# Side-chain replacements in a minibinder against a Lactobacillales cytoplasmic protein

A tyrosine on a helix near the target's C-terminus marked the binding site, alongside a methionine, several other nonpolar residues and a scattering of polar ones. The target was a cytoplasmic protein from Lactobacillales, and the design a 68-residue minibinder.

Target sequence: MNNNDIIIRLRYALDIQNTDMIKIFHLGGIEIDEAQLHELLTKQEEGDKRDKKITTHDLEAFMNGLIISQRGEKIGPDLKPIQPTFDINKEDDINNVIMKKLKIAMSYTSDDYMSFLESAGISISKNELSAVLRRPDHRNYKPAGDRYLRNILKGMVIEYRPNDVKKTAKK

Starting binder: MEFTPEENALIRRFARMGLGALFIRAIFRALRAGKITPDEAAELVEKKSPDKVEKFRELLREFLEENQ

In silico complex, binder last:
Amino acid sequence: MNNNDIIIRLRYALDIQNTDMIKIFHLGGIEIDEAQLHELLTKQEEGDKRDKKITTHDLEAFMNGLIISQRGEKIGPDLKPIQPTFDINKEDDINNVIMKKLKIAMSYTSDDYMSFLESAGISISKNELSAVLRRPDHRNYKPAGDRYLRNILKGMVIEYRPNDVKKTAKK
Amino acid sequence: MEFTPEENALIRRFARMGLGALFIRAIFRALRAGKITPDEAAELVEKKSPDKVEKFRELLREFLEENQ
Repeated sequence: MNNNDIIIRLRYALDIQNTDMIKIFHLGGIEIDEAQLHELLTKQEEGDKRDKKITTHDLEAFMNGLIISQRGEKIGPDLKPIQPTFDINKEDDINNVIMKKLKIAMSYTSDDYMSFLESAGISISKNELSAVLRRPDHRNYKPAGDRYLRNILKGMVIEYRPNDVKKTAKK
Repeated sequence: MEFTPEENALIRRFARMGLGALFIRAIFRALRAGKITPDEAAELVEKKSPDKVEKFRELLREFLEENQ
């Protein structure tokens, strides 16, 4: 799953309007206009590099903007906003960091994530989910494959947009 | 900061109506913070989806009455 797919799936699951997408990017420190957003929201071809339409940095900036939009800015002791950090250090960490920041932004619990995964037909243990959500320097840290993030987003669609799921249901 | 189970159930119901999960969560945060009234929340819903405002008012009123 490439960076462009993650943005498209997040936008759809949360039903985010284009003007709000631009605001979220801006809150994360990224300036884009409607034409740039339109191009970003056009699915890239399979087999292209993961970061062809959006860099990993800008994807994380979007997630940081989502946190700010949903939880507000924190003000530090110097009376300046405290920005969310950039935590993605390697490609294997992308899905883990996106899952952690989505959980923060939406104030989801681990039980919410379990429910989304179950709705998408994925059965995992709480211990396995905990391993995916902990810091990468933790002994029991597990890199999240596309299976976890893809099916979290799918479960959110099922939960928030059930009529769209019924249209695509198969026997 | 975190929504109650009853609030989350109502947020999901509004999202299923097509109001959008992100939009509805923003309204509920503003209501909890005292930044908007229920009538102001309904005005925001009317701007976004005028066909859904009557159902939004009804469900929100029932929720607020049950949680007095």

All structures and outcomes here were computed, and none was tested by experiment.

At the start, the binder's first helix formed salt bridges from Arg12 to target Asp112 and from Arg16 to target Glu159. Binder Ala15 and Ala21 rested on target Tyr160. On the second helix, Leu22 lay against target Ile16, Leu66, Gln70 and Met106, while binder Arg25 and Arg29 supplied hydrogen bonds. Each round made one replacement in the parent sequence, meaning the best binder so far.

1. Phenylalanine in place of Arg25 was predicted to strengthen binding greatly. The arginine had touched target Met106 and hydrogen-bonded to its backbone, whereas the ring nestled against target Met106, Tyr108 and Tyr160, suitable company for a nonpolar group. The pose also shifted: binder Ala21 and Leu22 gained backbone hydrogen bonds with target Leu14, binder Glu2 reached target Thr109, and binder Arg12 lost its salt bridge. The benefit may have owed much to this reseating. The variant became the parent sequence.

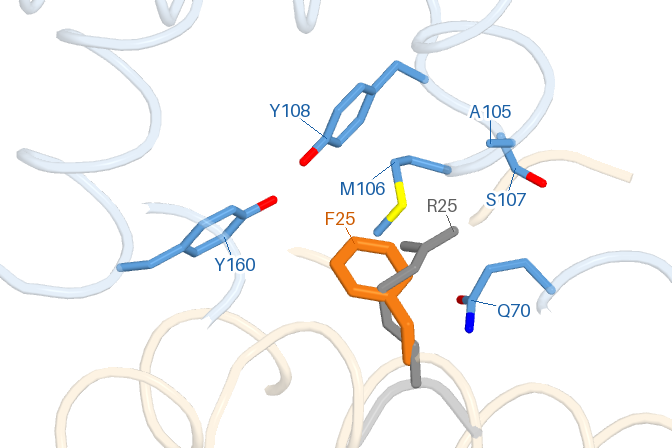
Phenylalanine (orange) in place of Arg25 (gray), with target residues including Met106, Tyr108 and Tyr160 in blue. Dashes in these pictures mark polar contacts in a single prediction; only those that persist from model to model count as bonds in the text.

2. With aspartate in place of Glu2, in the binder's N-terminal loop, the modelled interaction got weaker. Glutamate had rested on target Thr109, but aspartate only grazed that residue and target Ser107. Since the charge was unchanged, the shorter reach was the likely cause.

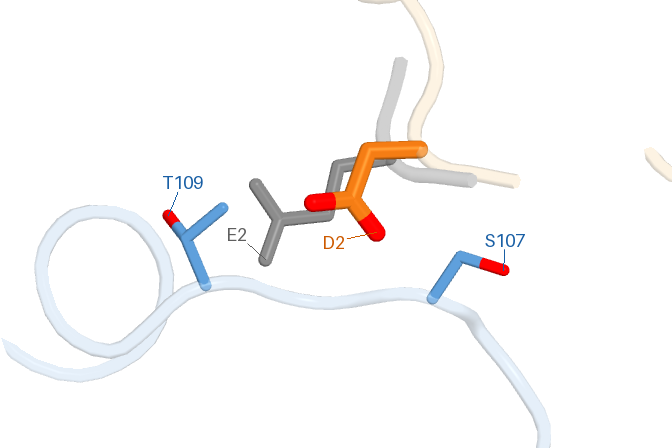
Aspartate in place of Glu2, near target Ser107 and Thr109.

3. The design with leucine in place of Phe25 was predicted to bind far worse. Leucine kept contact with target Met106 but missed both tyrosines. Binder Arg16 also lost its salt bridge and hydrogen bond to target Glu159, and a new bond from binder Arg29 to the target's Met106 backbone apparently did not compensate. Being nonpolar was not enough here.

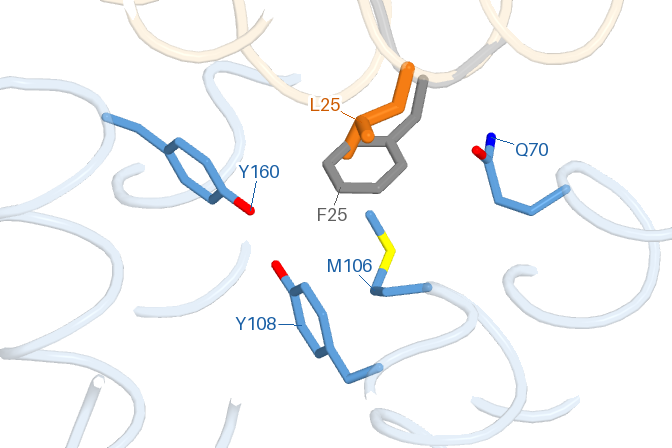
Leucine in place of Phe25, with target Met106, Tyr108 and Tyr160.

4. Glutamate in place of Ala15 made the design much less likely to bind, by the model. The alanine had sat against target Tyr160, and the variant could not be placed reliably. A longer, charged group was plausibly hard to accommodate so near the ring, where it would have to shed water.

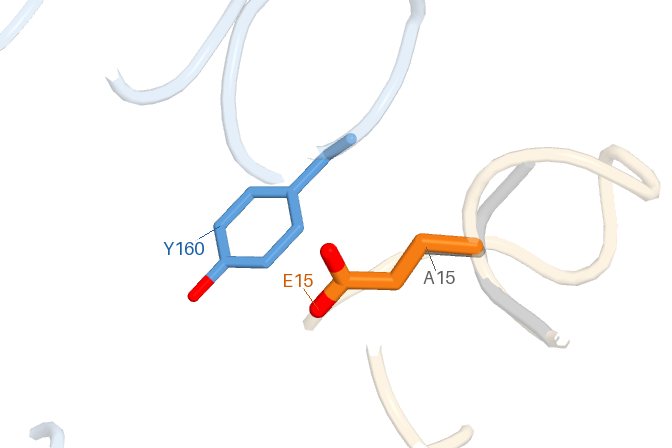
Glutamate in place of Ala15, laid onto the parent's pose beside target Tyr160.

5. Glutamate in place of Phe25 was predicted to be severely damaging. No trustworthy arrangement of the complex emerged, so the new contacts were unknown. A carboxylate presumably made a poor partner for the target's methionine and tyrosines, which the ring had covered.

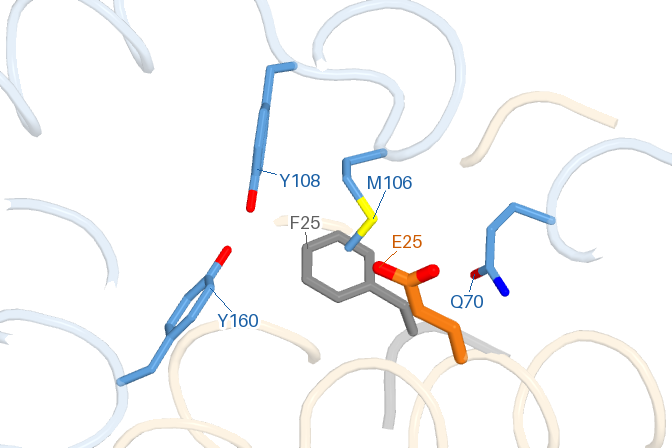
Glutamate in place of Phe25, with target Met106, Tyr108 and Tyr160.

6. With tyrosine in place of Leu22, the modelled interaction got stronger. Tyrosine kept the backbone bond to target Leu14 and the packing against target Leu14, Ile16 and Gln70. It left target Met106 but extended to target Asp20, Ile24, Leu66 and Ser69, adding a hydrogen bond to that serine and a backbone hydrogen bond to target Gln70. A ring tipped with a hydroxyl seemed well matched to this partly greasy, partly polar patch. The replacement joined Phe25 in the parent sequence.

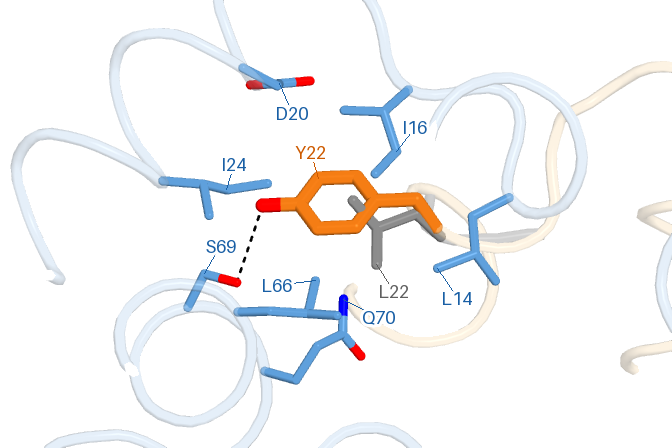
Tyrosine in place of Leu22, among target Leu14, Ile16, Asp20, Ile24, Leu66, Ser69 and Gln70.

7. Histidine in place of Phe3, in the N-terminal loop, was predicted to weaken binding. Both rings leaned on target Ser107, but contacts elsewhere disappeared: binder Glu2 left target Thr109, binder Arg16 left target Tyr160, and binder Tyr22 lost its bond to target Ser69. The smaller, more polar ring may have subtly altered how the binder sat.

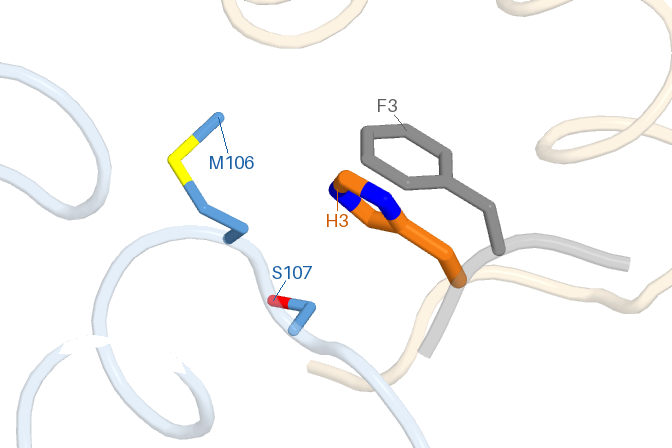
Histidine in place of Phe3, near target Met106 and Ser107.

8. Valine in place of Phe25 was predicted to be tolerated, and the parent sequence stayed as it was. In this parent, phenylalanine touched target Met106 and Tyr160, while valine touched only the methionine. Binder Arg16 traded its packing against target Tyr160 for a backbone hydrogen bond. The contacts did not explain why valine fared so differently from leucine, though the two were tried in different parents.

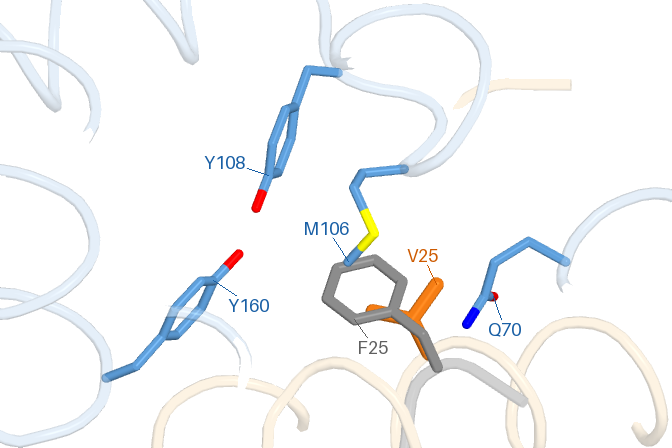
Valine in place of Phe25, with target Met106, Tyr108 and Tyr160.

9. Tryptophan in place of Phe25 made the modelled interaction far weaker. Despite its size, it kept target Met106 but lost target Tyr160. Binder Glu2 and Arg16 lost packing too, and binder Tyr22 lost its backbone bond to target Gln70. The double ring was probably too bulky to settle without disturbing its neighbours.

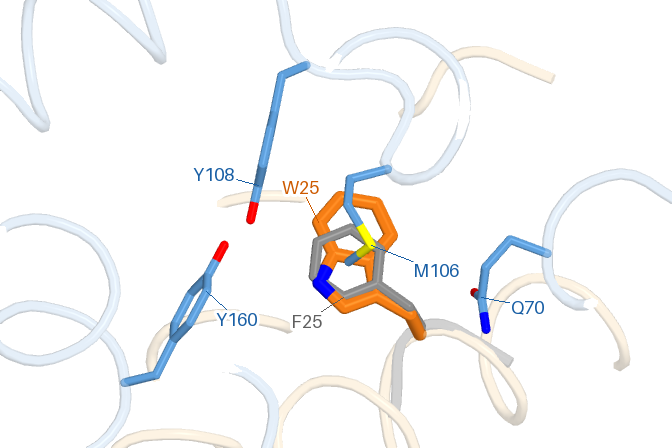
Tryptophan in place of Phe25, with target Gln70, Met106, Tyr108 and Tyr160.

10. Histidine in place of Met1 left predicted binding about the same and was not kept. Either residue only brushed target Arg71 and Ser107, so this terminal side chain seemed to matter little. Binder Arg12 slipped off target Tyr160 without evident cost.

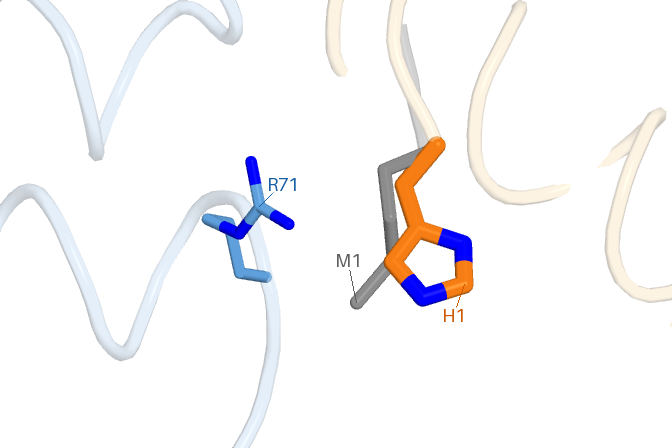
Histidine in place of Met1, near target Arg71.

11. With methionine in place of Arg29, the design was about as likely to bind, by the model, and arginine stayed. It had hydrogen-bonded to target Gln70, Ala105 and Ser107, but lay near the like charge of target Arg71. Methionine instead rested on target Met106, while binder Phe25 regained target Tyr108 and binder Ala26 formed a backbone bond to target Gln70. Less repulsion and new contacts may have balanced the lost bonds.

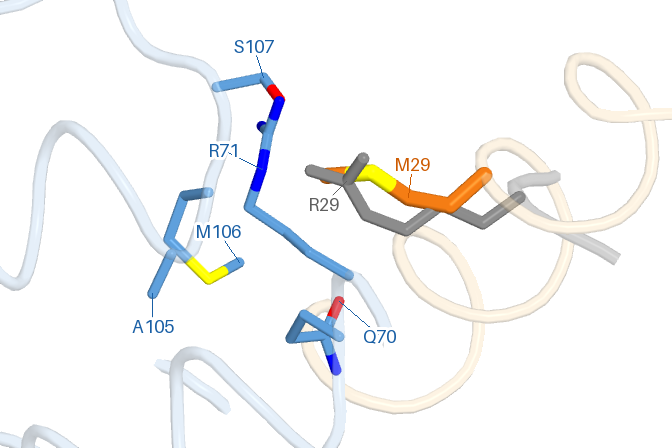
Methionine in place of Arg29, with target Gln70, Arg71 and Met106.

12. Valine in place of Ala15 was predicted to be tolerated, without earning a place in the parent sequence. It still met target Tyr160, although binder Glu2 and Arg12 lost some packing. Set beside the glutamate result, this suggested room for a little more nonpolar bulk, but not for a long, acidic side chain.

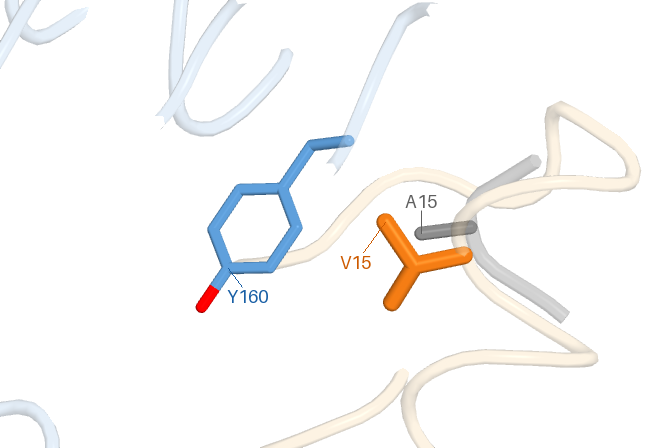
Valine in place of Ala15, beside target Tyr160.

13. Glutamine in place of Glu2 left the modelled interaction essentially unchanged and was not adopted. It lay against target Thr109 just as glutamate had. Together with the aspartate result, this pointed to length mattering more than charge.

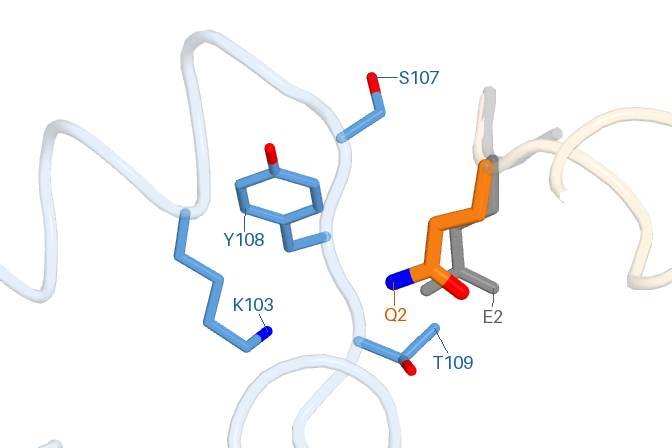
Glutamine in place of Glu2, near target Ser107, Tyr108 and Thr109.

14. The variant with leucine in place of Phe3 was predicted to bind worse. Where the ring had pressed against target Ser107, leucine only skimmed that residue and target Met106. Binder Glu2 lost target Thr109, and binder Arg12 and Arg16 lost target Tyr160. As histidine had also fallen short, a large, nonpolar ring appeared to seat this loop best.

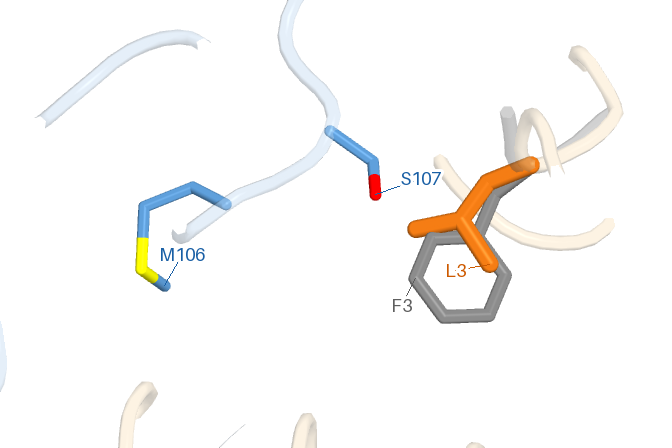
Leucine in place of Phe3, near target Met106 and Ser107.

15. Glutamate in place of Arg29 was predicted to be neutral, so the parent sequence stood. Reversing the charge created a salt bridge with target Arg71, and binder Phe25 and Ala26 gained the same contacts as in round 11. However, the arginine's hydrogen bonds vanished and binder Arg32 now lay near target Arg71, which may have offset the gains.

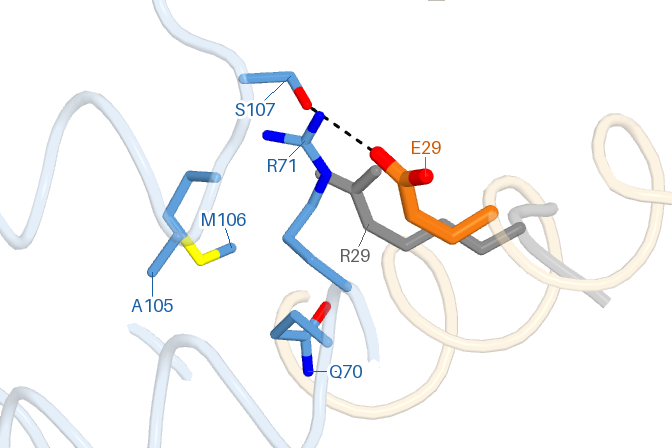
Glutamate in place of Arg29, with target Gln70, Arg71 and Ser107.

16. Isoleucine in place of Arg12 made little difference to predicted binding and was set aside. The arginine had by now formed a salt bridge with target Glu159 and touched target Tyr160. Isoleucine kept only the tyrosine contact, suggesting that the bridge contributed little, as is common for ion pairs exposed to water.

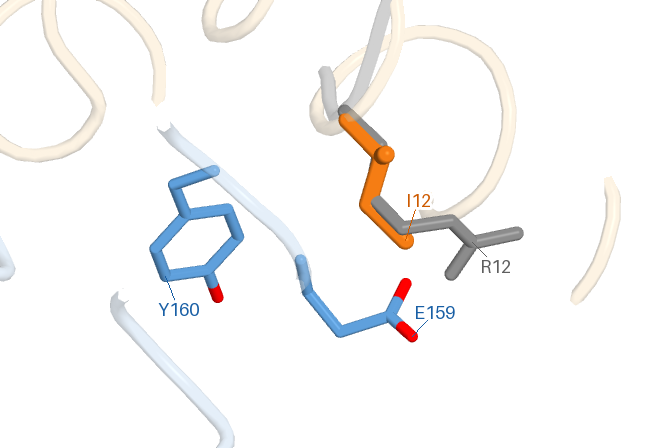
Isoleucine in place of Arg12, with target Glu159 and Tyr160.

17. With serine in place of Arg16, the modelled interaction held steady, and the parent sequence was retained. Serine gave up the salt bridge and hydrogen bond to target Glu159, stayed against target Pro162, and exchanged packing on target Tyr160 for a backbone hydrogen bond. Either first-helix arginine thus seemed dispensable, though they were never removed together.

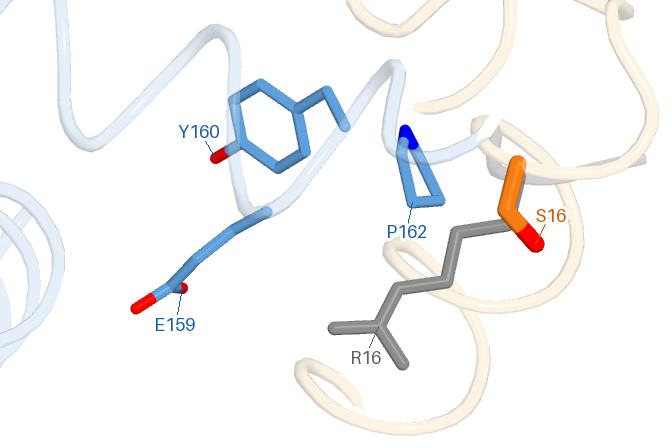
Serine in place of Arg16, with target Glu159, Tyr160 and Pro162.

18. Phenylalanine in place of Arg29 was predicted to be advantageous and was carried forward. The arginine's hydrogen bonds and charge repulsion gave way to a ring spread across target Gln70, Arg71, Met106 and Ser107. Binder Met1 gained a backbone bond to target Ser107, and binder Phe25 and Ala26 again picked up target Tyr108 and Gln70, respectively. Those latter gains had also accompanied methionine and glutamate, so the ring's broader packing, perhaps helped by the Met1 bond, was the likelier explanation.

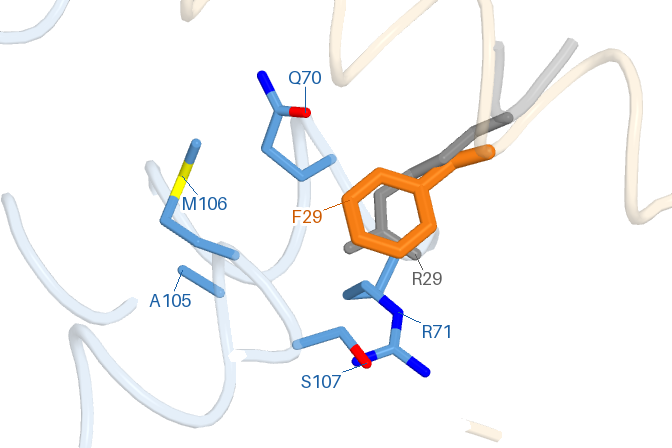
Phenylalanine in place of Arg29, with target Gln70, Arg71, Met106 and Ser107.

The best design overall carried tyrosine in place of Leu22 and phenylalanine in place of both Arg25 and Arg29. Its interface was modelled with confidence, and it was predicted to bind far better than the starting binder.

Final binder: MEFTPEENALIRRFARMGLGAYFIFAIFFALRAGKITPDEAAELVEKKSPDKVEKFRELLREFLEENQ

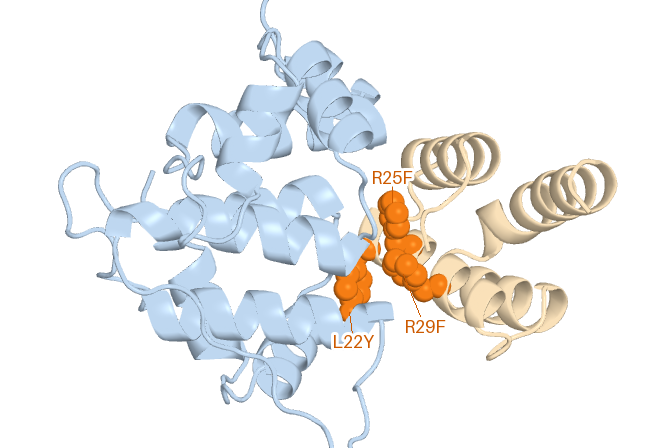
The final complex, with the target pale blue, the binder pale orange and the replaced side chains as orange spheres.

The predictions favored an aromatic face on the binder's second helix. This meant tyrosine at position 22, reaching target Ser69 past nonpolar residues, phenylalanine at 25 against target Met106, Tyr108 and Tyr160, and phenylalanine at 29 across target Gln70, Arg71, Met106 and Ser107. Backbone bonds to target Leu14 accompanied this packing. In support, the model preferred phenylalanine at binder position 3, a side chain of glutamate's length at 2, and a small nonpolar one at 15, while positions 1, 12 and 16 tolerated the replacements tried. It disfavored glutamate at 15 or 25, aspartate at 2, histidine or leucine at 3, and leucine or tryptophan at 25, although valine was tolerated there.